A helical minibinder against a DUF2188 domain

A tryptophan sits on a helix of the DUF2188 domain-containing protein from Phenylobacterium sp., with hydrophobic side chains beside it and acidic ones nearby. This surface was the site for a 78-residue minibinder, changed one mutation at a time. All structures and effects described here come from computation, and real binding may differ.

Target sequence: MFDFTVRARSGHWVLQDAEAGDLGAYETHQEALAAASDWVRLIEMPWPILVCDEDGEWRQTIVEPTRPH

Starting binder: PSRREMRRRVREVARIVDRLSKEELAEIAREFLDYLAERFGAGPFNTLTSIARDPRSSRDQIRRILRFLIKVLSFVLA

The predicted pose of the binder on its target:
Amino acid sequence: MFDFTVRARSGHWVLQDAEAGDLGAYETHQEALAAASDWVRLIEMPWPILVCDEDGEWRQTIVEPTRPH
Amino acid sequence: PSRREMRRRVREVARIVDRLSKEELAEIAREFLDYLAERFGAGPFNTLTSIARDPRSSRDQIRRILRFLIKVLSFVLA
């Protein structure tokens, strides 16, 4: 349903969705991952995110939502 | 608009999204982005808002953004 990707681009990091395209650009990998977590929390369900790490290795990371209060 | 009003609006838009003109798609995308930004902060939505406001964006690009926003709002408003 949602296909989020975090990857490097020309000296910065981007968060992308397969349908919407670029969702944001960030100076650090950690900032891009935090942005991805913000999107996954909005949908409030566990979601796999495709992540290229700082070494260029692709990994699937599952982000789980915080329970409602 | 209220949560219930927006939920009805999202469902109505979802039925017709593939038939809308570029101008209609952009207007609705901005409406949905404004709703999300107001409730969750503008930061996550700034890039999409810039695209929805840019007259150089294609109809297909705006349509994909709006379809994505429909999915987001369906989860948020559920």

That tryptophan, target W39, was initially met by P44, F45 and L48 from binder helix 3 and by F68 and V72 from helix 4. Binder F40, on helix 2, lay against target L42, while R64, R67 and K71 of helix 4 gathered around target E19.

The first mutant, F75Y in helix 4, left predicted affinity about the same. The phenylalanine had touched target M1, F2, I43 and M45, whereas tyrosine kept only F2 and I43. The lost methionine contacts seemed to matter little, and F75 stayed.

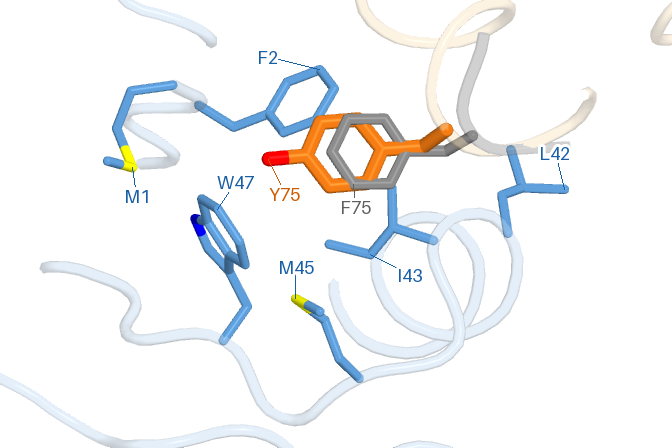
F75Y near target M1, F2, I43 and M45, with the old side chain gray, the new one orange and target residues blue. Here and below, any dashes link polar atoms that lie close in one sampled model; the text goes by what most predictions agree on, which may be fewer bonds.

R67L, also in helix 4, was predicted to be harmless. Leucine gave up the salt bridge to target E19 and scarcely reached that residue, perhaps at little cost because binder K71 also paired with it. The starting design was kept.

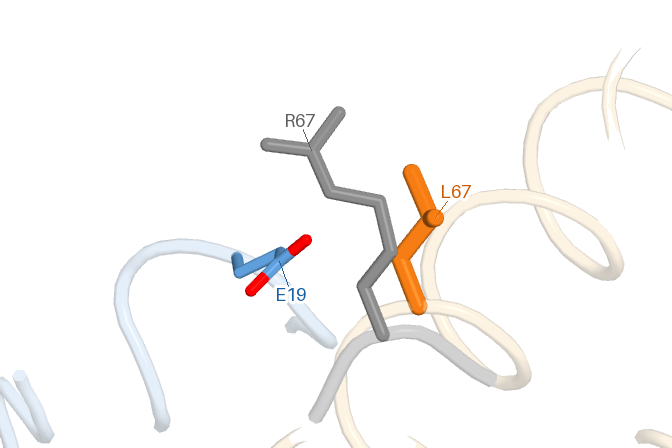
R67L beside target E19.

The calculation disfavored P44S in helix 3. Proline had rested against target W39, and serine traded that contact for a hydrogen bond to target D38. A polar bond open to competition from water was probably poor compensation for uncovering the indole ring.

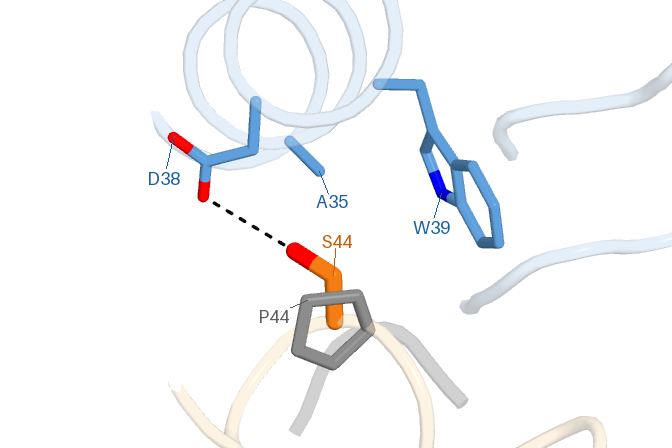
P44S with target A35, D38 and W39.

With P44L, predicted affinity was higher. Leucine kept the contact with target W39 and extended to D38 and L42 on the same helix, although binder F75 lost target M1 and binder V76 lost target L42. Taken with the serine result, this suggested that the position rewards nonpolar bulk. The mutant became the best design so far.

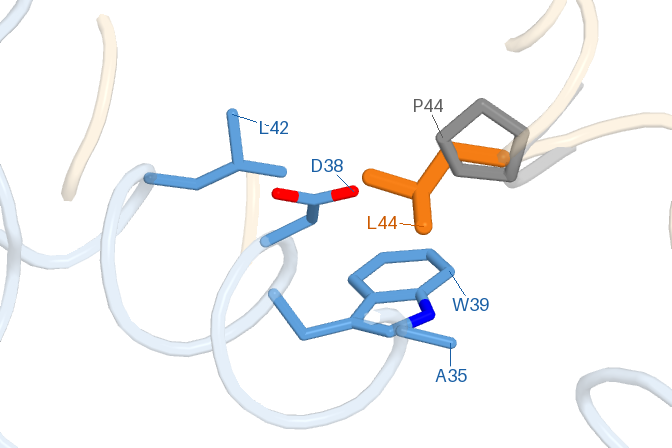
P44L with target A35, D38, W39 and L42.

L48W, one turn further along helix 3, was expected to reduce affinity sharply. Leucine had lain against target L23 and W39, but with tryptophan the model could not place the binder reliably. The ring may have been too large for the space, though there were no dependable contacts to confirm this.

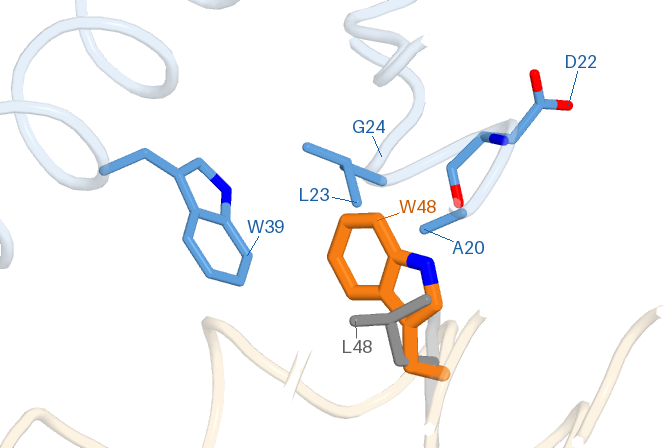
L48W laid onto the earlier design's pose, with target L23, G24 and W39.

K71R in helix 4 made no appreciable difference to the prediction. Lysine had hydrogen-bonded to the backbone of target M1, touched F2 and formed a salt bridge with E19. Arginine replaced the hydrogen bond with packing on M1, kept the rest and added a bridge to target D17. The extra charge pairing brought no net gain, and it was not adopted.

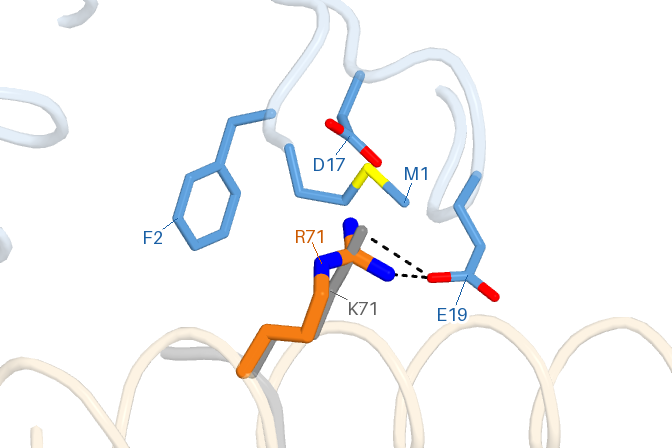
K71R among target M1, F2, D17 and E19.

By the model, F68Y was much less likely to bind. The phenylalanine, on helix 4, had fitted among target F2, F4, D17, A20, L23 and W39. Tyrosine hydrogen-bonded to D17 and touched E19 but lost F4 and L23, and binder R67 lost its salt bridge. Accommodating the hydroxyl apparently drew the ring away from part of its hydrophobic pocket.

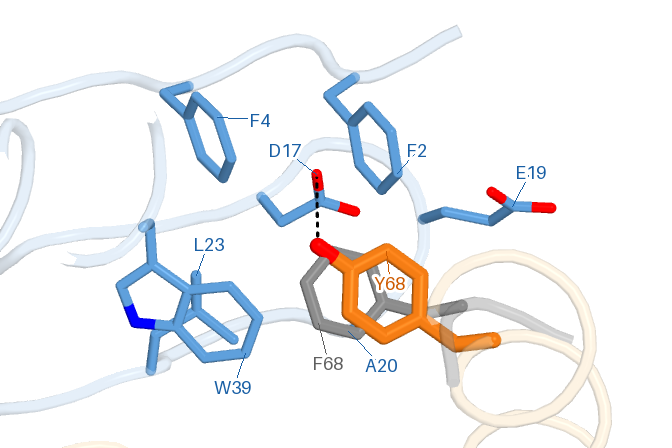
F68Y among target F2, F4, D17, L23 and W39.

F40L in helix 2 was predicted to be very harmful. Both side chains touched target L42, but in the mutant binder F45 no longer did. So small a change in contacts does not fully explain the result. The aromatic ring may have helped to hold its neighbors in position.

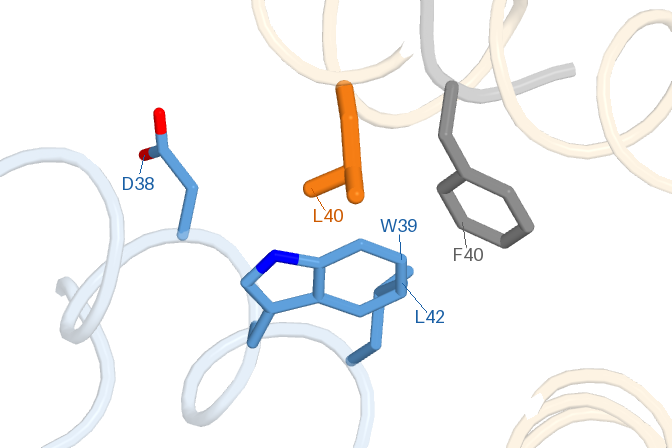
F40L near target D38, W39 and L42.

Predicted affinity was lower for F68L. Leucine still reached target F2, D17, A20 and W39 but missed F4 and L23, and new contacts from binder V72 and V76 to target L42 did not make up the difference. Hydrophobicity alone seemed insufficient without the reach of the phenyl ring.

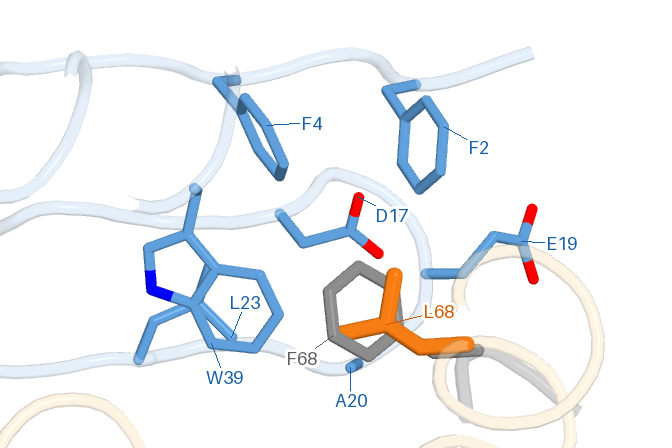
F68L among target F2, F4, A20, L23 and W39.

I51R in helix 3 was expected to enhance affinity. Isoleucine had only grazed target D22, whereas arginine hydrogen-bonded to the backbone of target A20 and D22. A long side chain with several hydrogen-bond donors suits the carbonyl groups of a loop, and this gain evidently outweighed the loss of the bond from binder R64 to the backbone of target E19. The best design so far now carried P44L+I51R.

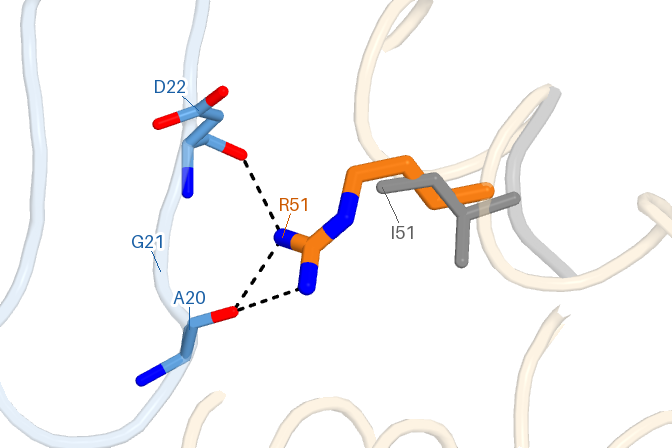
I51R beside target A20, G21 and D22.

L48K was disfavored by the calculation. The leucine's contacts with target L23 and W39 disappeared, and lysine found no lasting partner. The binder shifted, bringing its L33 and L36 against target W39, while its T47 left target L23 and G24 and its R51 lost the bond to target A20. The rearrangement plausibly avoided burying a charge between hydrophobic residues.

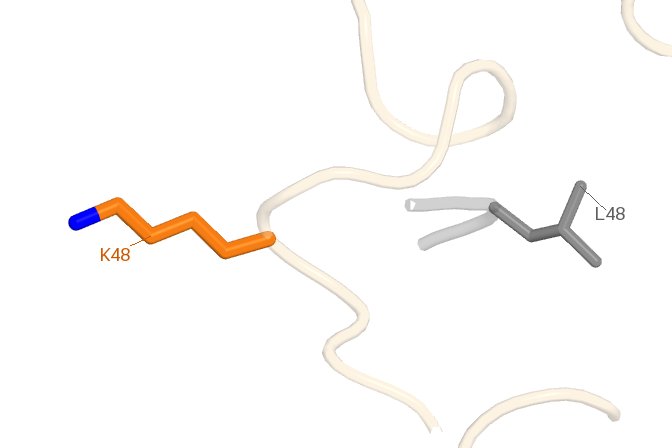
L48K, with the old binder laid onto the new pose and no target residue near enough to be drawn.

K71P was predicted to be helpful. Proline gave up the lysine's hydrogen bond to target M1, its contact with F2 and its salt bridge with E19, and simply rested on M1. Elsewhere, binder F68 gained target E19 and binder V72 gained target L42, while binder L44, T47 and F75 lost some packing. These exchanges do not clearly account for the gain, especially as proline usually strains a helix, although a local adjustment of helix 4 is conceivable. The mutation was carried forward with P44L+I51R.

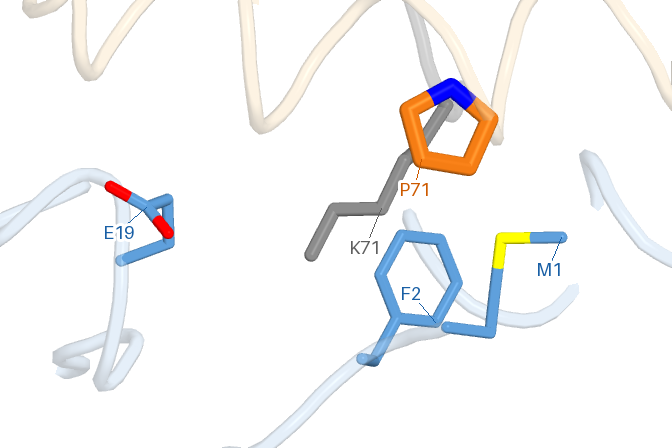
K71P near target M1, F2 and E19.

The model rated F68S less likely to bind. Serine touched only target M1, E19 and A20, abandoning F2, F4, D17, L23 and W39. So short and polar a side chain presumably left the hydrophobic pocket unfilled.

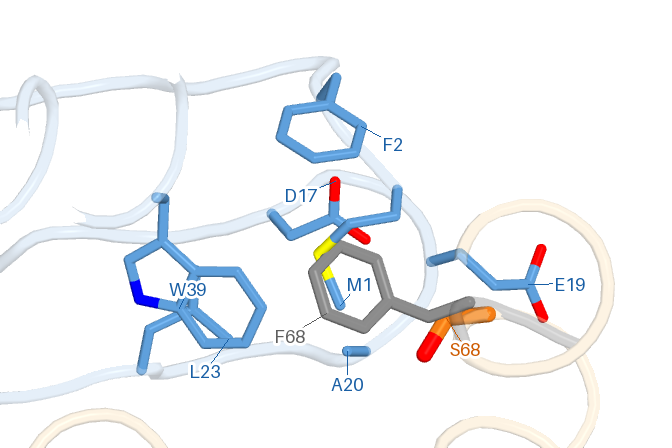
F68S with target M1, F2, E19, A20, L23 and W39.

For L44I, predicted affinity was essentially unchanged. Isoleucine lay on target D38 and W39 just as leucine did in the best design so far, and binder R64 regained its bond to the backbone of target E19. Either branching pattern appeared to cover the tryptophan adequately, and L44 was retained.

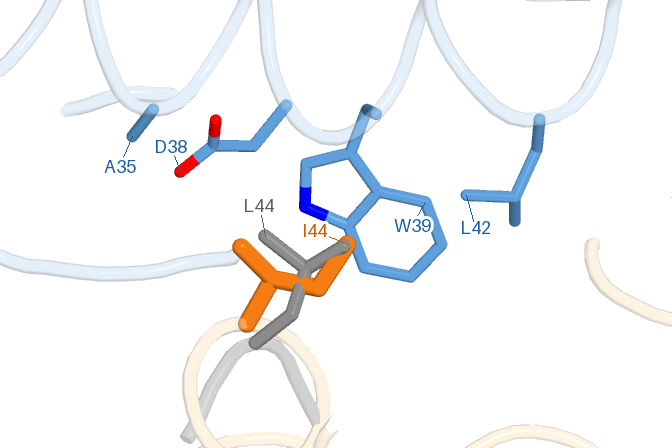
L44I with target A35, D38, W39 and L42.

F68R lowered predicted affinity greatly. Arginine formed a salt bridge with target D17 and a hydrogen bond to the backbone of M1, but lost the phenylalanine's contacts with F4, L23 and W39. Every replacement tried here had lost target F4 and L23, which suggests that filling this nonpolar space mattered more than engaging the aspartate beside it.

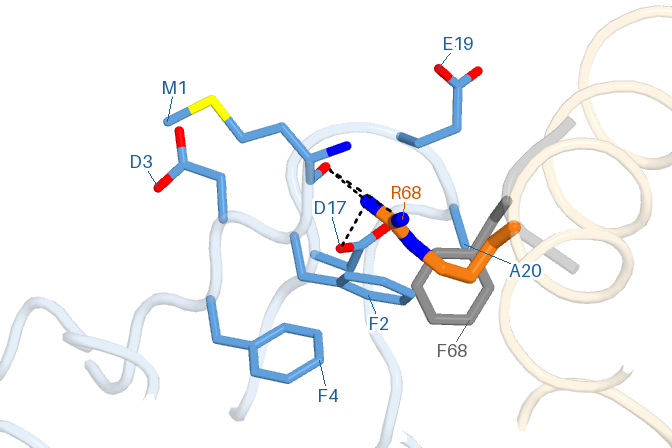
F68R among target M1, F2, F4, D17 and E19.

The calculation was indifferent to R64H in helix 4. Arginine had lain against target E19, and histidine kept that contact while adding a hydrogen bond. As at binder positions 67 and 71, the strength of a polar link to this glutamate seemed to count for little, so R64 remained.

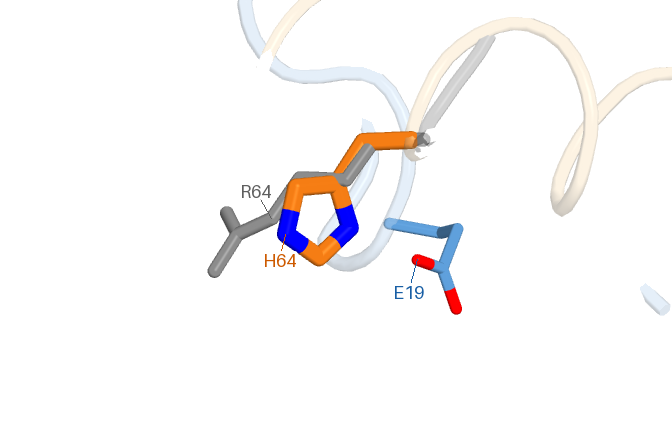
R64H beside target E19.

L48D was strongly disfavored in the prediction. The leucine's packing on target L23 and W39 gave way to a complex with no trustworthy arrangement. A carboxylate is costly to strip of water, and this one would also lie near target D22. Together with the tryptophan and lysine mutants, it pointed to a need for a nonpolar side chain of moderate size.

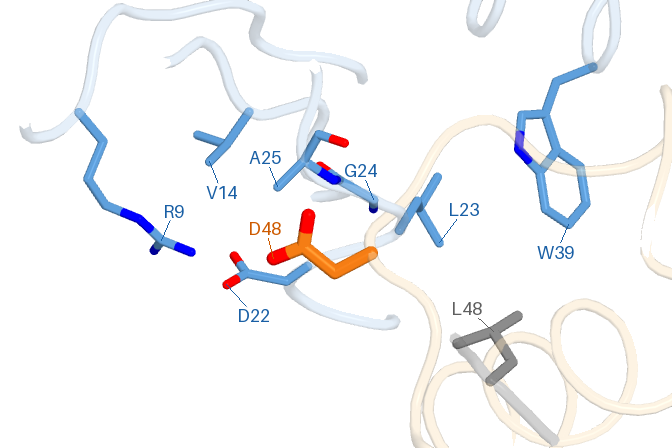
L48D laid onto the earlier design's pose, with target D22, L23, G24 and W39.

The best design overall was P44L+I51R+K71P. Its predicted affinity was far higher than that of the starting binder, and its interface was modelled with confidence.

Final binder: PSRREMRRRVREVARIVDRLSKEELAEIAREFLDYLAERFGAGLFNTLTSRARDPRSSRDQIRRILRFLIPVLSFVLA

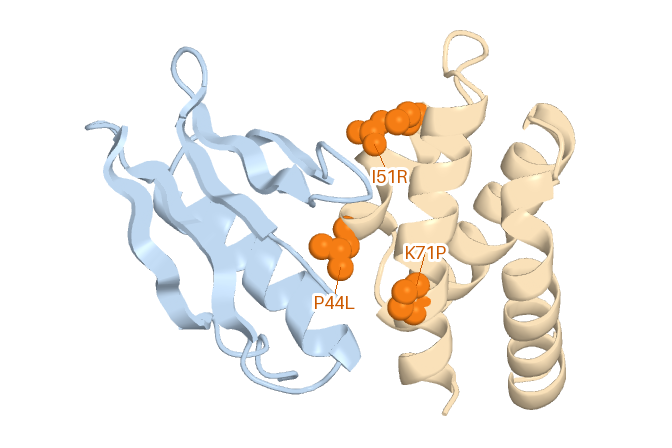
The final complex, with the target pale blue, the binder pale orange and the side chains changed from the start as orange spheres.

Against this target, the predictions favor close nonpolar packing around W39 and its neighbors. Binder F68 filled the pocket lined by target F2, F4, L23 and W39, binder L48 fitted against target L23 and W39, and leucine or isoleucine at binder position 44 covered target W39. Binder F40 was preferred to leucine beside target L42. Binder F45, T47, V72, F75 and V76 completed the surface, though only F75 among them was varied.

Among polar contacts, the predictions favor an arginine at binder position 51 that reaches the backbone of target A20 and D22. Binder positions 64 and 67, facing target E19, were tolerant, and proline was preferred at 71 for reasons that may not transfer to another scaffold. The changes to avoid, by the model, are charge or excess bulk at binder position 48, a smaller, hydroxyl-bearing or charged side chain at 68, and serine at 44. A new hydrogen bond or salt bridge did not repay lost hydrophobic packing at either 44 or 68.